# Fitting a helical minibinder to an ECF sigma factor

The site on this target, an RNA polymerase sigma-70 factor of the ECF subfamily, mixes aromatic and aliphatic side chains with charges of both signs. A binder has to cover the greasy surface without leaving polar groups cut off from water and unpaired. The starting design is a 64-residue minibinder with four helices. All structures and outcomes here are computed rather than measured, with each swap judged by how a structure prediction model scores the interface.

Target sequence: MNIILVKIKHGDHQAFKSLFESCHYKLYQFCYRFTNDRDTAEDIVQNIFIHIWNNRAKLNEQTPVEAILFKTAKQEISNWYRSLKNQEERIEDDAMIAEEEDTEDPHLAELQKDYLYKLLDKLPDRRREIFMLHRFDGLTCQEIAQHLEISKSAVENQIGLALAYLREQAKLSKSLL

Starting binder sequence: MIKKILKMSKKELLKLAEETLKDIFDGDNEEDFIAYMRGEDVEFSKETEFFFFLIKIFYIKYKR

Predicted complex (target, then binder):
């Protein structure tokens, strides 16, 4: 890897092509997870390698190429998202402030509800109970504490642990929602 | 929380996704990315996985 960066720094086209071929698919998969759009992910990968080539004289061959890729991907993904958000804002500026009706697909909603309940079933009984009271029944932490005769801080801790667990499990799930 | 996210308007979802993306890139995720690119089985941060979830909801509901 460092040898390939030395060659690229000095303008070796074959070294650059070799880097692209070794990295592009995995980098594309990463970018696709962030954009959920094939064409956008492909464009971002191209822009990353264009940036590396155009700035090859400044390459630090002591730096892992993956760190260079991350820095560039970070910028390009952020730029894409900013462009997506600006497109949404521009549409609202051009029309009356009316949002698209958010109609829930009954089948999709049922699948997502099943997914959530499966995650919640794996929580300890007390933690699940506290989370359900807070999120679905709308009780404040103080109301839950009074109801269950425990401290407010204990309730807050249990909710925090439930949220941390749910965020972690979202990473492990293969199915969408 | 999932039900609340599913009922968000496009604007609200994009705002939440933007905030999450800032948290991801302000954090130290470089080592996870390096390991990923080297072929390791990587556990991305909770914020990163949450962002992937938000983007999928966005595409299910608002991109065709």
């Amino acid at each position: 890897m460092n040898i390939i960066l030395v060659k690229i720094k000095h303008g070796d086209h074959q070294a650059f092509k070799s880097l692209f071929e070794s990295c592009h698919y995995k980098l594309y998969q990463f970018c696709y997870r962030f954009t959920n759009d094939r064409d956008t992910a492909e464009d971002i990968v191209q822009n990353i390698f264009i940036h590396i080539w155009n700035n090859r004289a400044k390459l630090n061959e002591q730096t892992p190429v993956e760190a260079i890729l991350f820095k560039t991907a970070k910028q390009e993904i952020s730029n894409w998202y900013r462009s997506l958000k600006n497109q949404e804002e521009r549409i609202e500026d051009d029309a009356m402030i009316a949002e698209e009706e958010d109609t829930e697909d009954p089948h999709l909603a049922e699948l997502q509800k099943d997914y959530l309940y499966k995650l919640l079933d794996k929580l300890p009984d007390r933690r699940r109970e506290i989370f359900m009271l807070h999120r679905f029944d709308g009780l404040t932490c103080q109301e839950i504490a009074q109801h269950l005769e425990i401290s407010k801080s204990a309730v807050e801790n249990q909710i925090g642990l439930a949220l941390a667990y749910l965020r972690e499990q979202a990473k492990l799930s293969k199915s969408l929602l | 929380m999932i039900k609340k996210i599913l009922k968000m308007s496009k604007k609200e979802l994009l705002k939440l996704a933007e905030e999450t993306l800032k948290d991801i890139f302000d954090g130290d995720n470089e080592e996870d990315f390096i390991a990923y690119m080297r072929g390791e089985d990587v556990e991305f941060s909770k914020e990163t996985e949450f962002f992937f979830f938000l983007i999928k909801i966005f595409y299910i509901k608002y991109k065709r």

Binder helix 2 lies against target F34, I77 and Y81, helix 3 covers target L27, F30, E66 and F70, and helix 4 meets the target stretch from R33 to N36. Each variant is made from, and compared with, the working design, meaning the best so far. Swaps always refer to binder residues.

## F52Y

This swap adds a hydroxyl to F52, a helix 4 ring resting against target R33 and F34. The variant ranks far worse and is set aside. No reliable binding pose emerges, but one possible cause is the cost of burying a polar group without a partner.

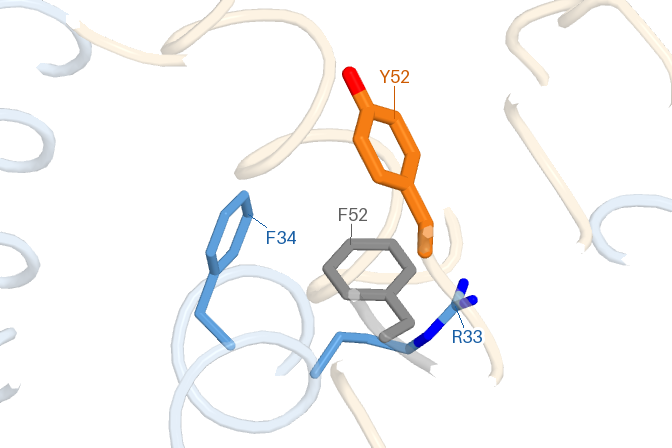
F52Y laid onto the earlier pose by target R33 and F34, with the old side chain gray, the new one orange and target residues blue. In every panel, a dashed line is a polar contact in that particular model; only those that persist from model to model count as bonds in the text.

## E18Y, F51M, I57M and Y59K

Binder E18 touches target Y81 and forms a salt bridge with target K85. Binder F51 meets target F34, Y59 hydrogen-bonds to the backbone of target T35, and I57 has no lasting contact. Together the swaps are predicted to weaken binding greatly. The binder cannot be placed with confidence, and the loss cannot be assigned to one swap.

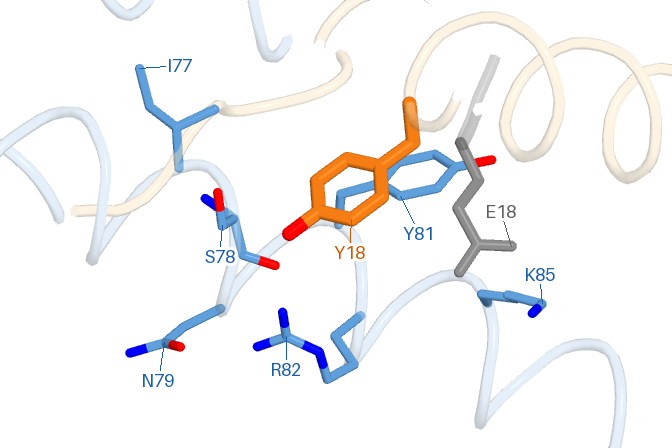
E18Y laid onto the earlier pose near target Y81, R82 and K85.

## I57M

Here I57, which makes no consistent contact with the target, is changed alone. The variant is far inferior by the score, and its pose is uncertain. Interface contacts do not explain this, though the isoleucine may support the binder's own fold.

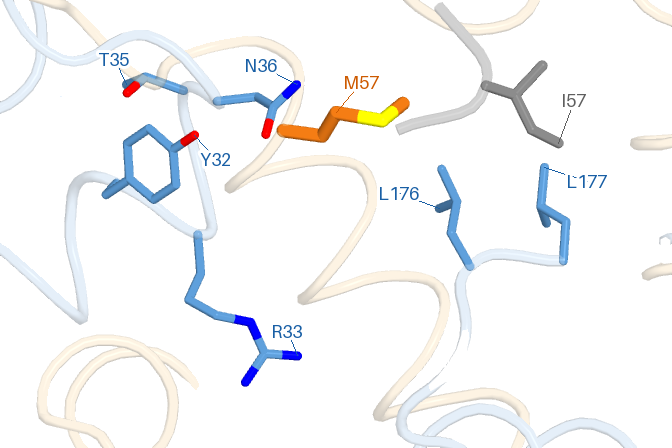
I57M on the earlier pose, with target R33, T35 and N36.

## E18S, G39A, E43Y and K63F

Serine replaces the glutamate paired with target K85. Binder G39 and K63 only graze target K26 and L84, respectively, and loop residue E43 has no regular partner. The combination ranks much worse, with no dependable pose. Losing the salt bridge may contribute, as may restricting the loop by replacing its glycine.

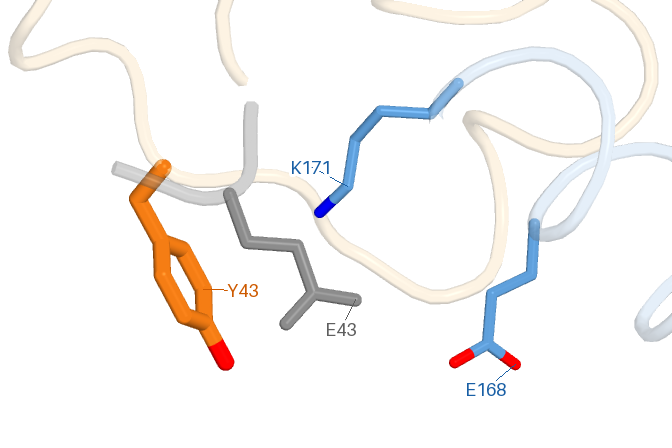
E43Y on the earlier pose, with target E168 and K171.

## E30A, F33Y, F52L and K56Y

In helix 3, E30 lies against target A67 and F70, while F33 nestles among target L27, F30, E66, L69 and F70. Binder F52 covers target R33 and F34, and K56 has no stable contact. Predicted binding weakens sharply, and the placement becomes unreliable. A hydroxyl in the mostly nonpolar pocket around binder position 33 is one plausible cause, though it is not tested alone.

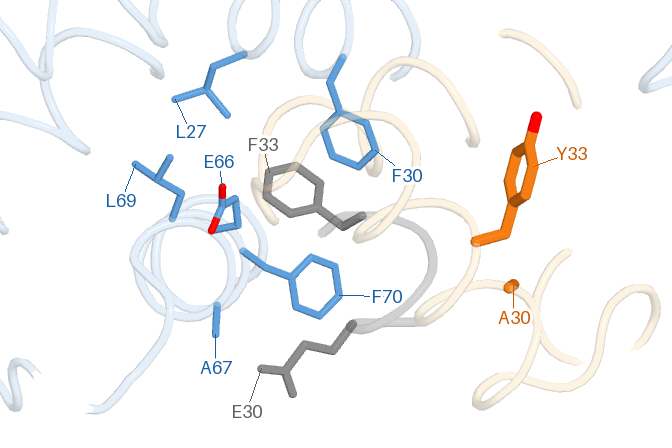
F33Y and E30A on the earlier pose, among target L27, F30, E66, A67 and F70.

## F58M

A flexible thioether replaces the helix 4 ring that leans on target L84. The ranking is essentially unchanged, so the working design keeps F58. The methionine finds no steady partner, but in a shifted pose binder K56 gains a hydrogen bond to target N36 while helix 2 loses some contact with target Y81. These changes may offset each other.

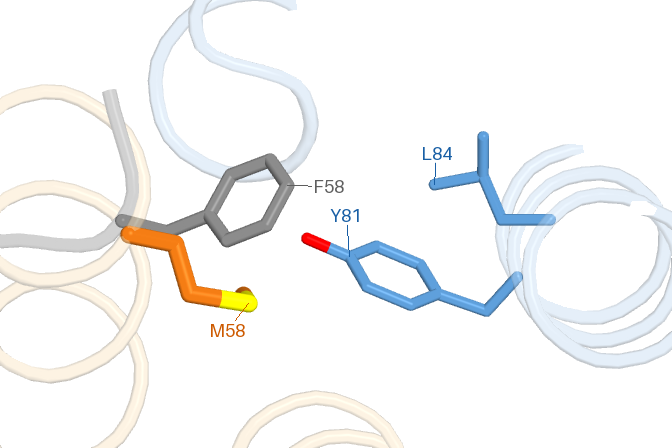
F58M beside target Y81 and L84.

## L21F, G39D, F44W and K61R

Binder L21 sits among target F34, I77 and Y81, and F44 rests on target F30. Binder G39 skims target K26, and K61 has no persistent contact. By the score, this variant is much inferior. No trustworthy pose is available, but enlarging two packed side chains could crowd the interface.

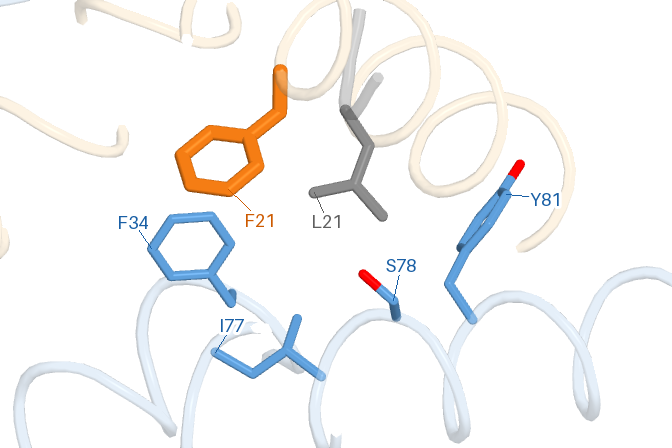
L21F on the earlier pose, among target F34, I77 and Y81.

## E18K

This single swap reverses the charge of the residue that lies on target Y81 and pairs with target K85. It is predicted to weaken binding severely, and the binder has no well-defined position. Attraction to target K85 probably turns into repulsion, and the loss of that salt bridge would also fit the earlier tyrosine and serine variants.

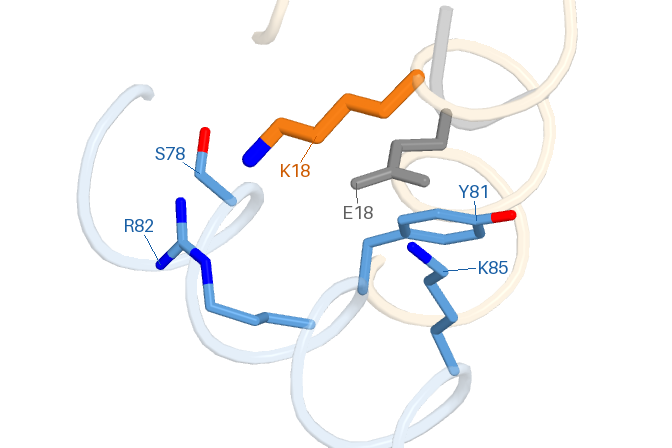
E18K on the earlier pose, near target Y81, R82 and K85.

## I2L, K46E, E49Q and F53I

Binder I2 touches target Y115, K46 brushes target E168, E49 forms a salt bridge with target R33, and F53 lacks a steady contact. The variant ranks better and becomes the working design, carrying all four swaps forward.

The pose shifts, bringing L2 against target Y117 and L120, E46 against target L163, Q49 against target R167 and I53 against target L116. This packing may outweigh the lost salt bridge, but no single swap can be credited.

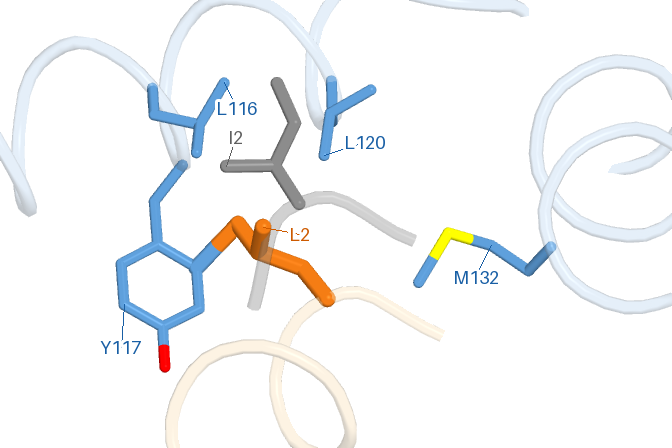
I2L near target Y117 and L120, with the old binder laid onto the new pose.

## K56Q

In the new working design, K56 hydrogen-bonds to target N36. Glutamine is inferior by the score and is not kept. The pose moves and Q56 holds no regular contact, suggesting that the shorter, neutral side chain cannot sustain lysine's bond.

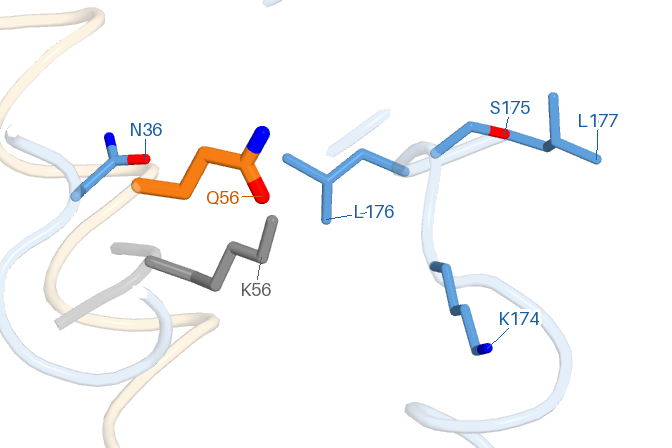
K56Q with target N36 and K174 to L177.

## F33L

Leucine replaces the ring lodged among target L27, F30, E66, L69 and F70. The two designs rank about level, and F33 stays. In the altered pose, L33 touches target F34 and F70, while binder E18 gains a salt bridge to target R82 and binder L14 leaves target Y81 for L84. Repositioning apparently makes up for the smaller hydrophobic side chain.

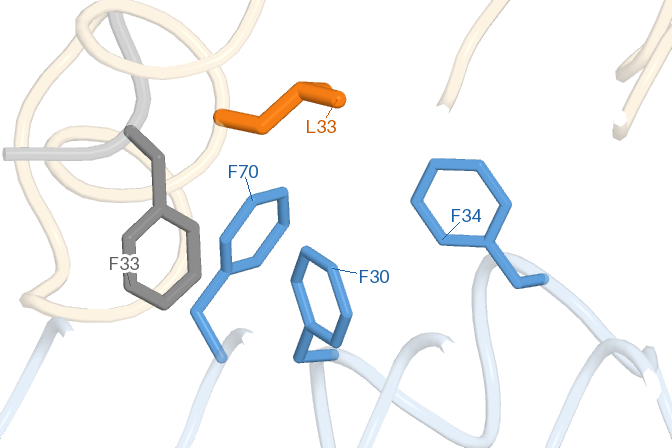
F33L near target F30, F34 and F70, with the old binder laid onto the new pose.

## F44V, E47V, F52L and R64A

Binder F44 contacts target F30, E47 pairs with target R135, F52 covers target R33 and F34, and R64 has no fixed partner. Predicted binding is about the same, and the swaps are not adopted. After a shift, L52 still meets target R33 and V44 just reaches it, while V47 and A64 make no lasting contact. Binder I24 now touches target F34, perhaps compensating. In this combination, at least, position 52 can do without a ring.

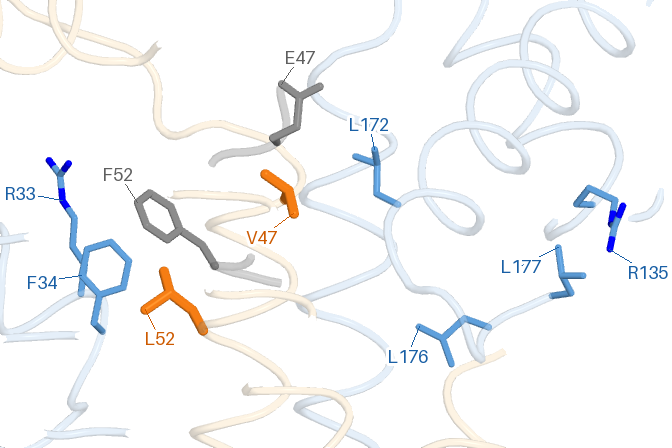
F52L and E47V with target R33, F34 and R135.

## Y62L

Near the end of helix 4, Y62 lies against target E101. The swap ranks worse, so tyrosine remains. Leucine only grazes target L84, and the shifted pose separates binder L14 from target Y81. New contacts, including a hydrogen bond from binder Q49 to target R167, seem insufficient to repay the losses.

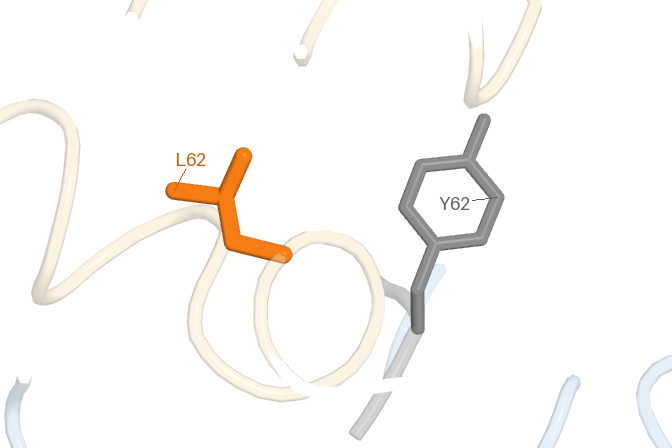
Y62L, with the old binder laid onto the new pose and no target residue near enough to draw.

## K10R, E18K, L21F and I55L

Binder K10 and E18 form salt bridges with target E88 and K85, respectively. Binder L21 fits among target F34, I77 and Y81, and I55 lightly touches target F34 to N36 and Y81. The variant ranks far below the working design and has no credible pose. E18K, damaging alone in the starting design, may be enough to explain this.

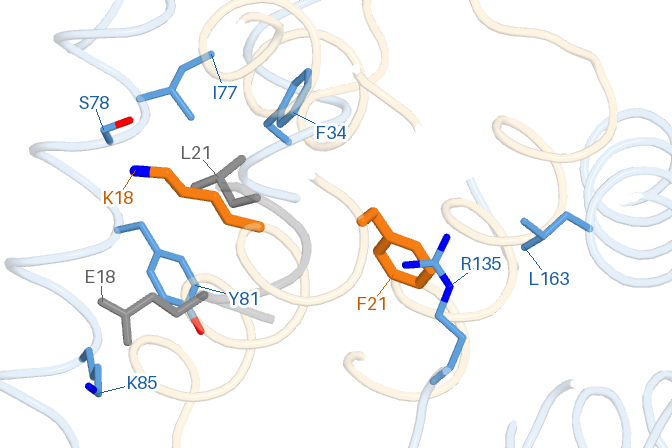
L21F and E18K on the earlier pose, with target F34, I77, Y81 and K85.

## A17M

This swap lengthens a helix 2 alanine that touches target Y81. It is predicted to strengthen binding and joins the working design. Methionine meets the same tyrosine, while a shift removes contacts between binder L14 and target E88 and between binder F51 and target Y81. The longer, polarizable side chain may cover the ring more fully.

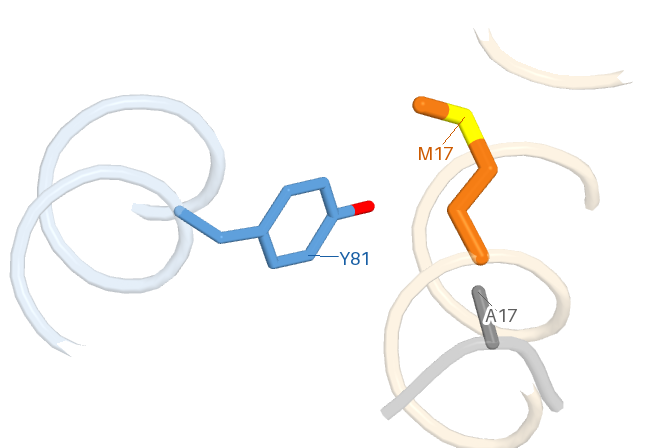
A17M against target Y81.

## L6Q, L21R, F51Q and F52L

Binder L21, F51 and F52 all converge on target F34, while L6 now has no steady contact. The result is greatly inferior by the score, yields no reliable pose and is discarded. Since F52L was tolerated in another combination, placing a charge and an amide in this hydrophobic cluster is the likelier cause.

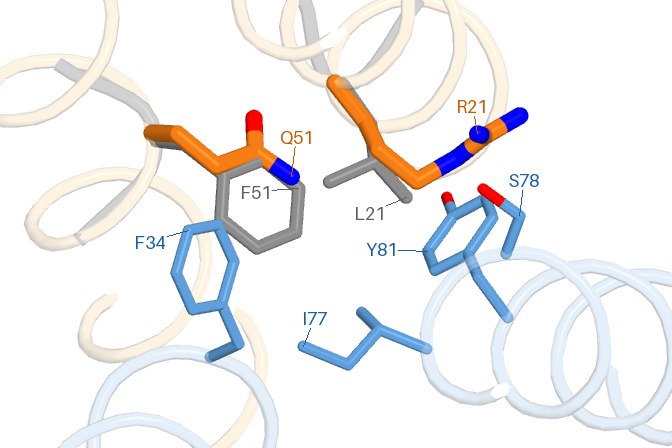
L21R and F51Q on the earlier pose, near target F34, I77 and Y81.

## The final design and what the target asks of a binder

The best design carries I2L, A17M, K46E, E49Q and F53I. It ranks far better than the start, and its interface is predicted with confidence. The contacts first seen for binder L2, E46, Q49 and I53 are not among its steady ones, so their role remains uncertain.

Final binder sequence: MLKKILKMSKKELLKLMEETLKDIFDGDNEEDFIAYMRGEDVEFSEETQFFFILIKIFYIKYKR

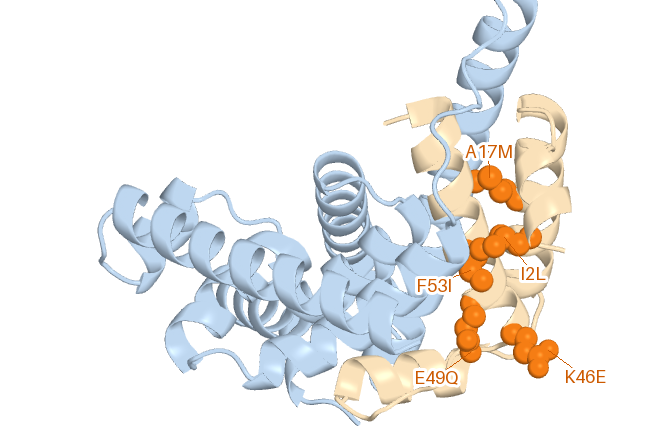
The final complex, with the target pale blue, the binder pale orange and side chains that differ from the start as orange spheres.

The predictions favor a hydrophobic center, with binder L21, F25, F51 and F52 around target F34, and binder L14 and M17 on target Y81. Binder F33, Y36 and M37 cover the neighboring patch around target K26, L27 and F30. Polar partners complete the interface: glutamate at binder position 18 for target K85, and lysine at 56 for target N36. Salt bridges from binder K10 and K63 to target E88, and from binder R38 to target E66, are modelled but not tested individually.

The predictions also favor keeping binder I57 and Y62, whereas leucine at 33 or 52 and methionine at 58 can be tolerated without gain. The clearest things to avoid are lysine at 18, a hydroxyl on the ring at 52 and methionine at 57. Added bulk or charge at 21 and tyrosine at 33 also look unfavorable, although that evidence comes only from combined swaps.